# Mutating a nanobody against SecB

The target was the preprotein translocase subunit SecB from Cytophagales, and the binder was a nanobody (VHH). Every structure and every shift in binding described here came from computation, not measurement.

Target sequence: MADKRIPFFIKAINTLEFATLPNIYKKEENVRITTNFQIGIDEKNNGIAVLLELNYTCNKNPFIIFKIQNEFGVDNDSFESFKNTKENKIIVPKGFLNHLAAMTVGTVRGVLHEKLKKTEFSEFLLPAIDVSEIPNEDMEYPLEQVAKKKKA

Starting nanobody: QVQLQESGGGLVQAGGSLRLSCAASGGTFSLFAMAWFRQAPGKAREFAAGIGTHKGKTDYEDSVKGRFTISRDNAKNTMYLQMNSLKPEDTAVYYCAATTWGTFGGGLEHSHFDYWGKGTQVTVSS

The predicted pose of the binder on its target:
């Protein structure tokens, strides 16, 4: 293929956890924001999931806990092109994953804002996040093994 | 389906050493990030050590740094936890865990793991 365009769509947005703990927050103290991204494959459904776990902490204790994921569906021909059956793995391009991560950051920013809007934490926003290291190289995933009889 | 089986647990005197093994089957072992978690009596399960895919980065919980060493042998589909200078506080059920998800930013301590072993008991007597 001369052009490496990868058609995809947003299949779902899942809020996995959201909690606020007002007793932990101290206005006069520093707030740290931690992020953890996980990116997984759903081979059966030509899917890629991007999960963000976000914590706002005060003195090492979280007072805003937020886990949310985007599920993406990928064009069948494109997803098949990721497969390396000889090495029993799926290889997904870095640039594509960086794009999905960036879209997920946007989703998370919007959903977080709405969830905090009517709380005492309404002024907390997701900061800008550089996704160039999410990931920093093409990602390899195991190809799902399905037990099959050889003569079948 | 990925299956994990721990071994190497037992009773050991404080100051002693123990080596845990986690044998993996199903899937391409070198592509899993893996970790050891432990659960002491009456406490929540806690991260102890983790190792990334292939020759990936290692992470350690602060209380085990310098005493525990996590490693993997991809040819044998086995992860190890070498535990030295053991203390009674290390007494716990140790669980092997694995994920195929890539992890970025927060490291393995903050990751969700898809596959778990049944655990092996480590008891450190004073």

Numbering runs sequentially along each chain, not by an antibody scheme, and residues belong to the nanobody unless marked as the target's.

In the starting model, CDR3 lay along a target strand, with G102, F104 and G106 forming backbone hydrogen bonds to target I39, F37 and T35, respectively. The aromatic side chains of W101 and F104 each covered a patch along that strand. L31 and F32 of CDR1 joined T100 around target P142. This design was the first reference, the running best on which each variant was built and against which it was compared.

## 1. F32Y

The mutation added a hydroxyl to F32, whose ring rested on target P142. The variant came out behind in the prediction and was dropped. It could not be placed reliably on the target, so no contacts were available to explain the loss.

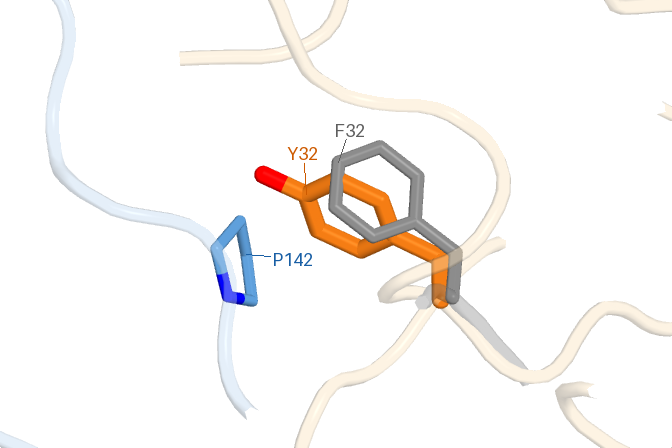
F32Y near target P142, with the variant overlaid on the reference pose, the old side chain gray, the new one orange and the target blue. Each close-up shows one of several predicted models, with close polar atoms joined by dashes; a bond that most other predictions lack is treated as absent in the text.

## 2. W101H

Histidine replaced the CDR3 tryptophan that lay against target Q38, I39, G40 and A49. This was predicted to diminish binding, and W101 stayed. No dependable pose emerged, but a smaller, more polar ring would plausibly cover this patch less well.

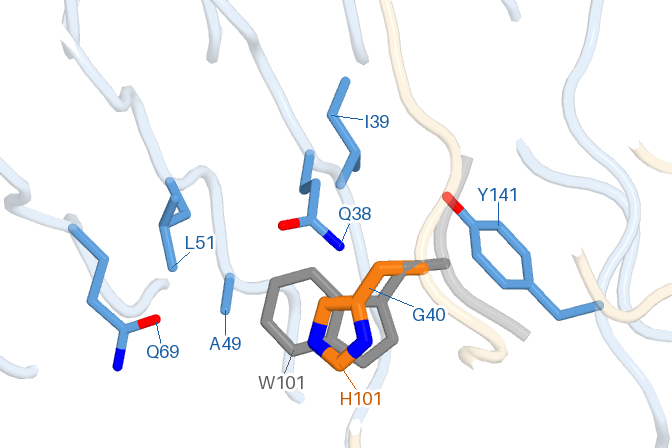
W101H with target Q38, I39, G40, A49 and nearby residues.

## 3. H54K

H54 in CDR2, which had no lasting contact with the target, became lysine. The prediction put this variant far ahead, and it became the reference. K54 formed a salt bridge with target E140, and the reach of its flexible, positively charged side chain probably accounted for the gain. CDR3 also adjusted, adding contacts with target Q38 and A147 while giving up some with target N36.

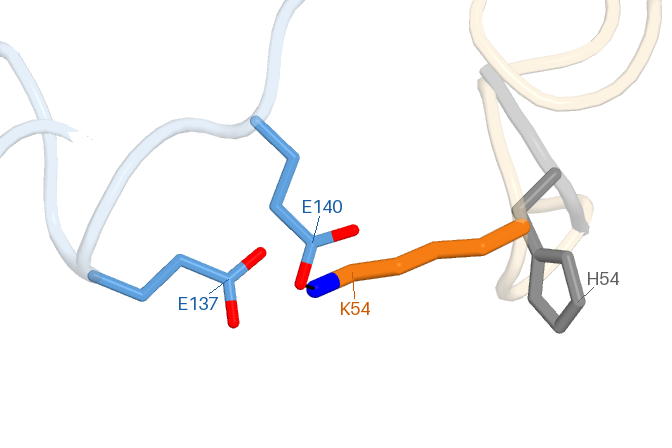
H54K with target E137 and E140.

## 4. T100K, G102W and G107Q

Three CDR3 residues changed together. T100 had leaned on target P142, G102 had paired with the backbone of target I39, and G107 had grazed target N36. The combination was predicted to diminish binding sharply and was discarded. Its placement was uncertain. Larger side chains may have crowded the loop, but no single mutation could be blamed.

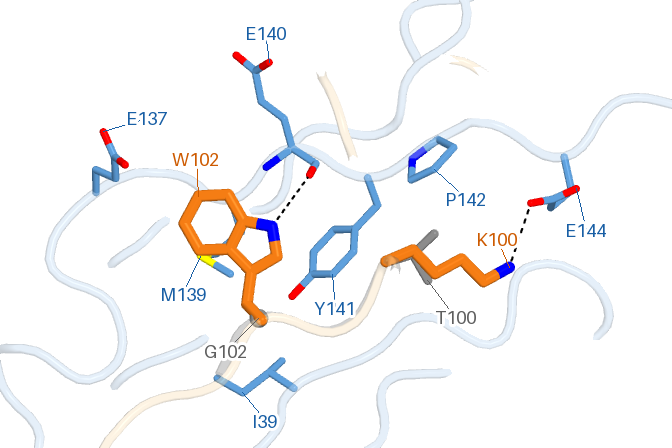
G102W and T100K with target residues including I39, M139, Y141 and P142.

## 5. G27R, L31F and T100L

Before these mutations, G27 in CDR1 had no stable partner, L31 touched target Y141 and P142, and T100 shared that proline. The variant fell far behind in the prediction, leaving the reference unchanged. F31 additionally reached target K89 and E140, L100 stayed on the proline, and R27 found no partner. The pose shifted, and K54 traded target E140 for E137. That rearrangement may have cost more than the added packing returned.

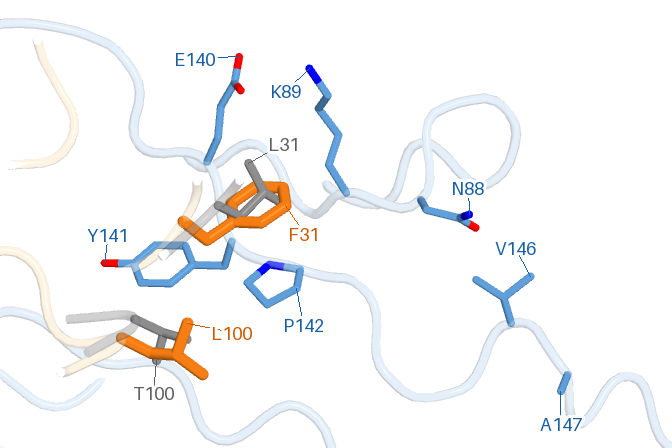
L31F and T100L with target K89, E140, Y141, P142 and their neighbors.

## 6. G102L

Leucine replaced G102, which had engaged target I39 only through its backbone. Predicted binding was greatly diminished, and the mutation was not kept. L102 preserved the backbone bond and settled against target M139 and Y141. Although W101 and G105 gained contacts, F104 lost target M139 and H112 lost its hydrogen bond to target Q38. The branched leucine may have competed with F104 for the methionine.

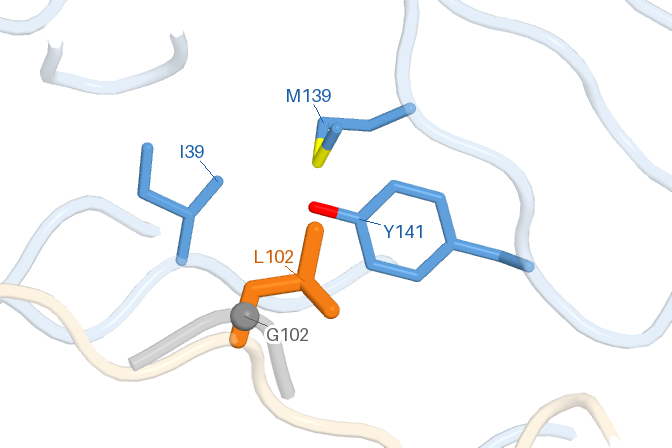
G102L with target I39, M139 and Y141.

## 7. G102R

The same glycine, paired with the backbone of target I39, became arginine. This mutation was predicted to boost binding and joined H54K in the reference.

Like leucine, R102 kept the pairing and lay against target M139 and Y141. It also hydrogen-bonded to the backbone of target E140 and left F104 on the methionine. The site therefore seemed to suit a slender side chain with a polar tip. H110 gained a hydrogen bond to target Q38, while a few other CDR3 contacts lapsed, including the pairing of G106 with target T35.

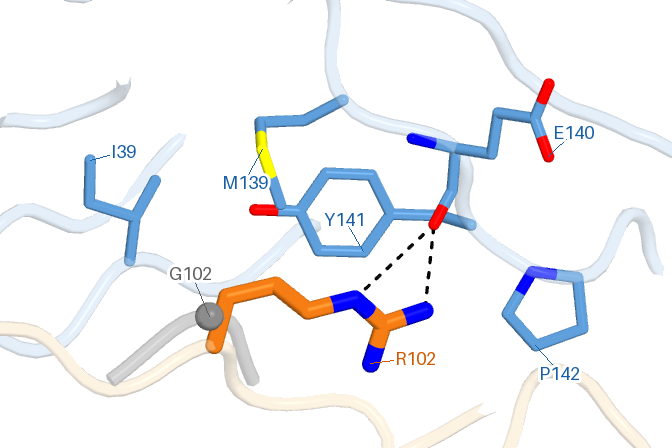
G102R with target I39 and the stretch from M139 to P142.

## 8. F104Q

Glutamine replaced F104, whose ring sat among target F37, I39, I134, P135 and M139. The variant came out far behind in the prediction, so phenylalanine remained. Q104 kept the backbone bond to target F37, but its packing shrank to target I134 and P135. A polar amide was probably a poor substitute for an aromatic ring in this hydrophobic patch.

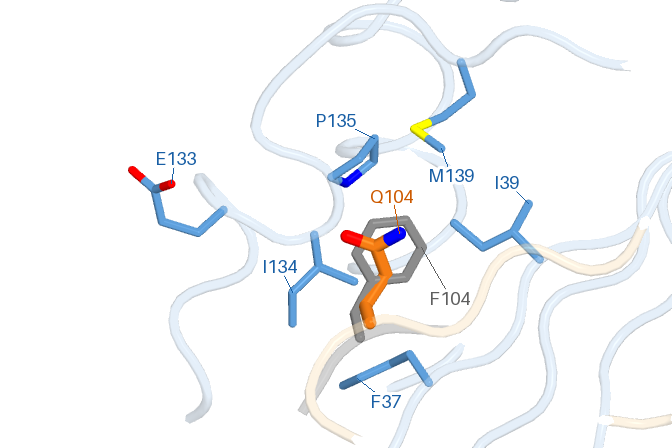
F104Q with target F37, I39, E133, I134, P135 and M139.

## 9. L31F

L31, now in contact with target K89 and P142, was changed to phenylalanine on its own. The swap was predicted to diminish binding and was set aside. F31 retained both partners and added target E140, so lost contacts did not explain the result. The rigid ring may simply have fitted less comfortably than leucine.

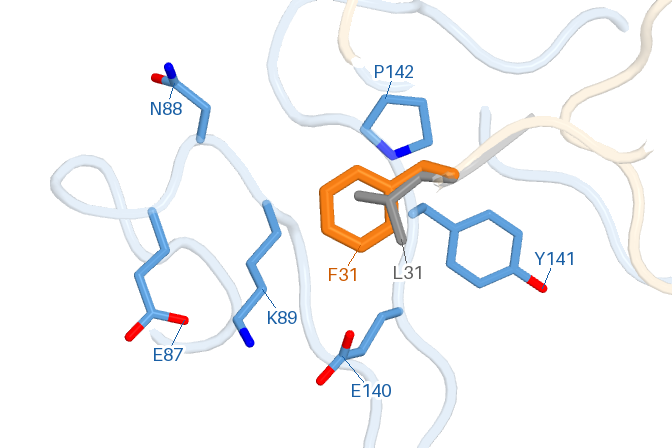
L31F with target residues including K89, E140 and P142.

## 10. L31F, T100M and G105N

This variant combined the same CDR1 swap with mutations of T100, which rested on target P142, and G105, which brushed target T35 and N36. It landed far behind the reference in the prediction and went no further. F31 touched target E140, Y141 and P142, M100 kept the proline, and N105 hydrogen-bonded to target T35. However, F32 left the proline, K54 lost its salt bridge, and G106 lost its bond to target N36. These losses likely mattered, though they could not be traced to one mutation.

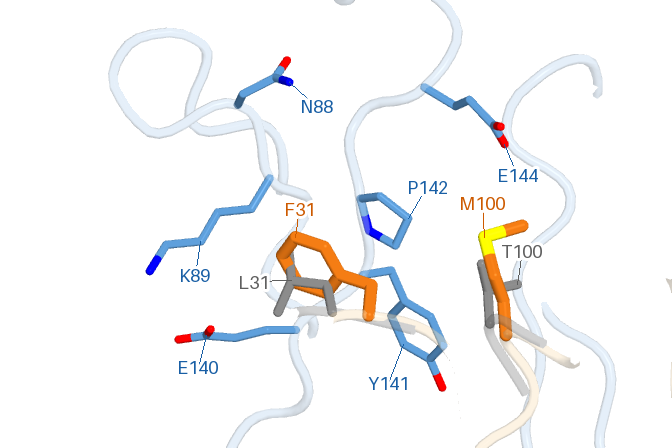
L31F and T100M with target K89, E140, Y141, P142 and surrounding residues.

## 11. F32Y, G107P and E109S

F32 had lain against target P142, whereas G107 and E109 in CDR3 had no persistent target contacts. Together the mutations were predicted to boost binding, and all three entered the reference.

Y32 stayed on target P142 and hydrogen-bonded to target E144. P107 skimmed target N36, and S109 remained unengaged. L31 picked up target Y141, while G106 lost its bond to target N36. The new hydrogen bond or a proline-stiffened loop may have helped. Because F32Y alone had come out behind on the starting design, any benefit from tyrosine apparently depended on the other mutations now present.

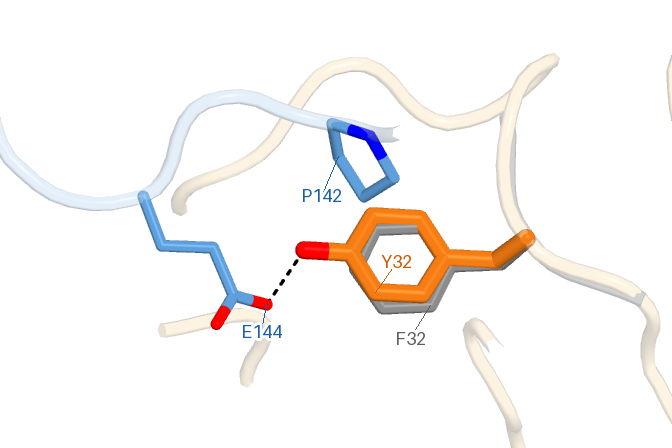
F32Y with target P142 and E144.

## 12. Y115F

This mutation removed the hydroxyl from Y115, a CDR3 residue hydrogen-bonded to target E144. Predicted binding was essentially unchanged, and the reference kept tyrosine. F115 had no stable target contact. The bond thus seemed dispensable, perhaps because Y32 also engaged that glutamate.

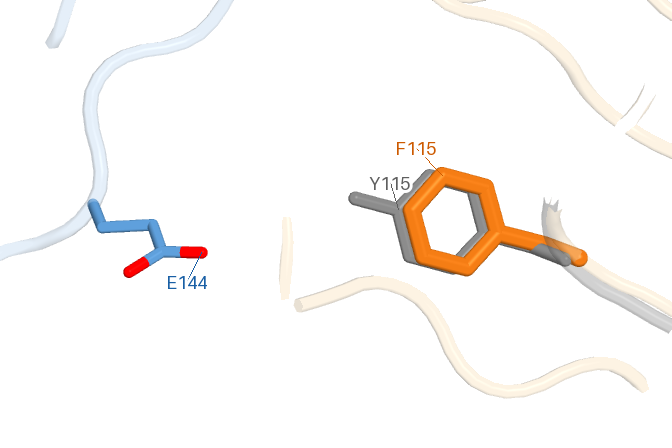
Y115F with target E144.

## 13. G105D, S111N and Y115P

Within CDR3, G105 had lightly touched target T35 and N36, S111 had grazed target Q38, and Y115 had bonded to target E144. Mutating all three was predicted to diminish binding severely, and the reference stood. None of the new residues held a contact. The pose moved, separating L31 from target Y141 and K54 from target E140. Losing a flexible glycine or introducing this proline could have distorted the loop, but neither was tested alone.

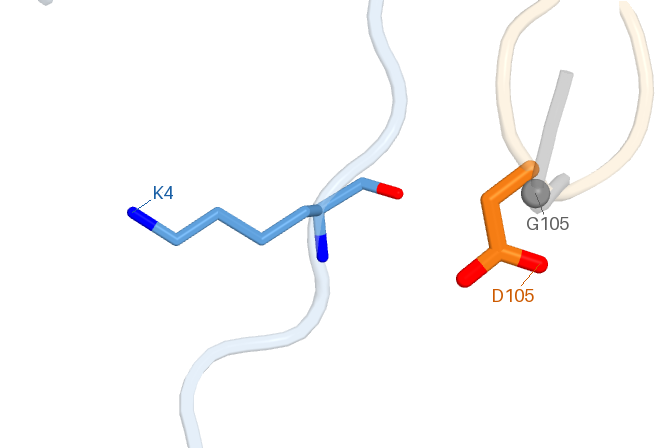
G105D with target K4, the reference nanobody overlaid on the variant's pose.

## 14. G106T

Threonine replaced G106, a CDR3 residue in glancing contact with target T35 and N36. The variant came out roughly level in the prediction and was not adopted. T106 only brushed target N36, and T103 regained a hydrogen bond to target Q38. There appeared to be room for a small side chain here, but little for it to grip.

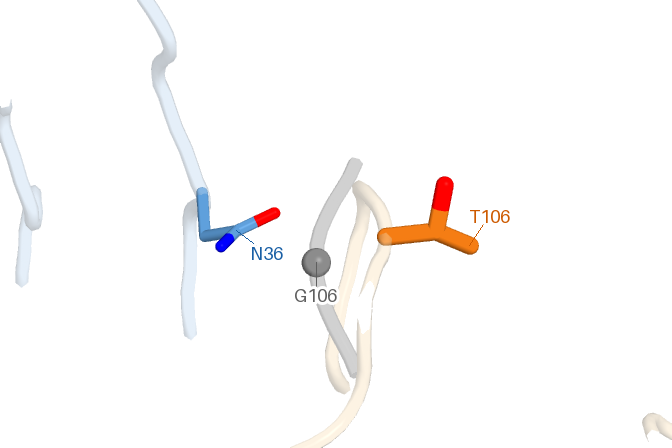
G106T with target N36.

## 15. Y32I

Isoleucine replaced Y32, which sat on target P142 and bonded to target E144. The prediction placed this variant far behind, and tyrosine was retained. I32 still touched the proline but could not make the hydrogen bond. The nanobody shifted, with L31 losing target Y141 and P142 and T100 also leaving the proline, although W101 and T103 gained contacts. An aromatic ring at position 32 probably helped organize this cluster.

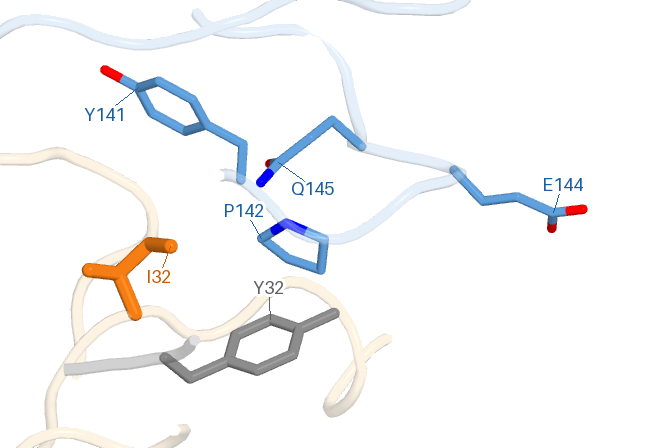
Y32I with target Y141, P142, E144 and Q145.

## The final design

Variant 11 was the best overall. Carrying F32Y, H54K, G102R, G107P and E109S, it came out far ahead of the start in the prediction, with a confidently modelled interface.

Final nanobody: QVQLQESGGGLVQAGGSLRLSCAASGGTFSLYAMAWFRQAPGKAREFAAGIGTKKGKTDYEDSVKGRFTISRDNAKNTMYLQMNSLKPEDTAVYYCAATTWRTFGGPLSHSHFDYWGKGTQVTVSS

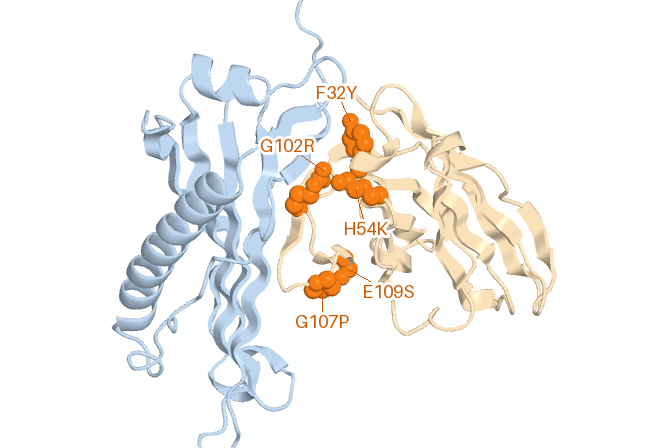
The final complex, with the target pale blue, the nanobody pale orange and side chains that differ from the start as orange spheres.

## What this target wants from a binder

The predictions favored a CDR3 whose backbone paired with target I39 and F37 through positions 102 and 104, supported by the large aromatic side chains of W101 and F104. They also favored long, basic residues near target E140: lysine at 54 for its carboxylate and arginine at 102 for its backbone. Around target P142, the preferred arrangement was L31, T100 and an aromatic residue at 32, where tyrosine came out ahead only alongside G107P and E109S in a design already carrying K54 and R102.

Positions 106 and 115 tolerated the modest changes tried singly. The predictions disfavored smaller polar replacements at 101 and 104, leucine at 102, phenylalanine at 31 and isoleucine at 32. They also disfavored combinations that pulled K54 away from target E140, even when new contacts formed elsewhere.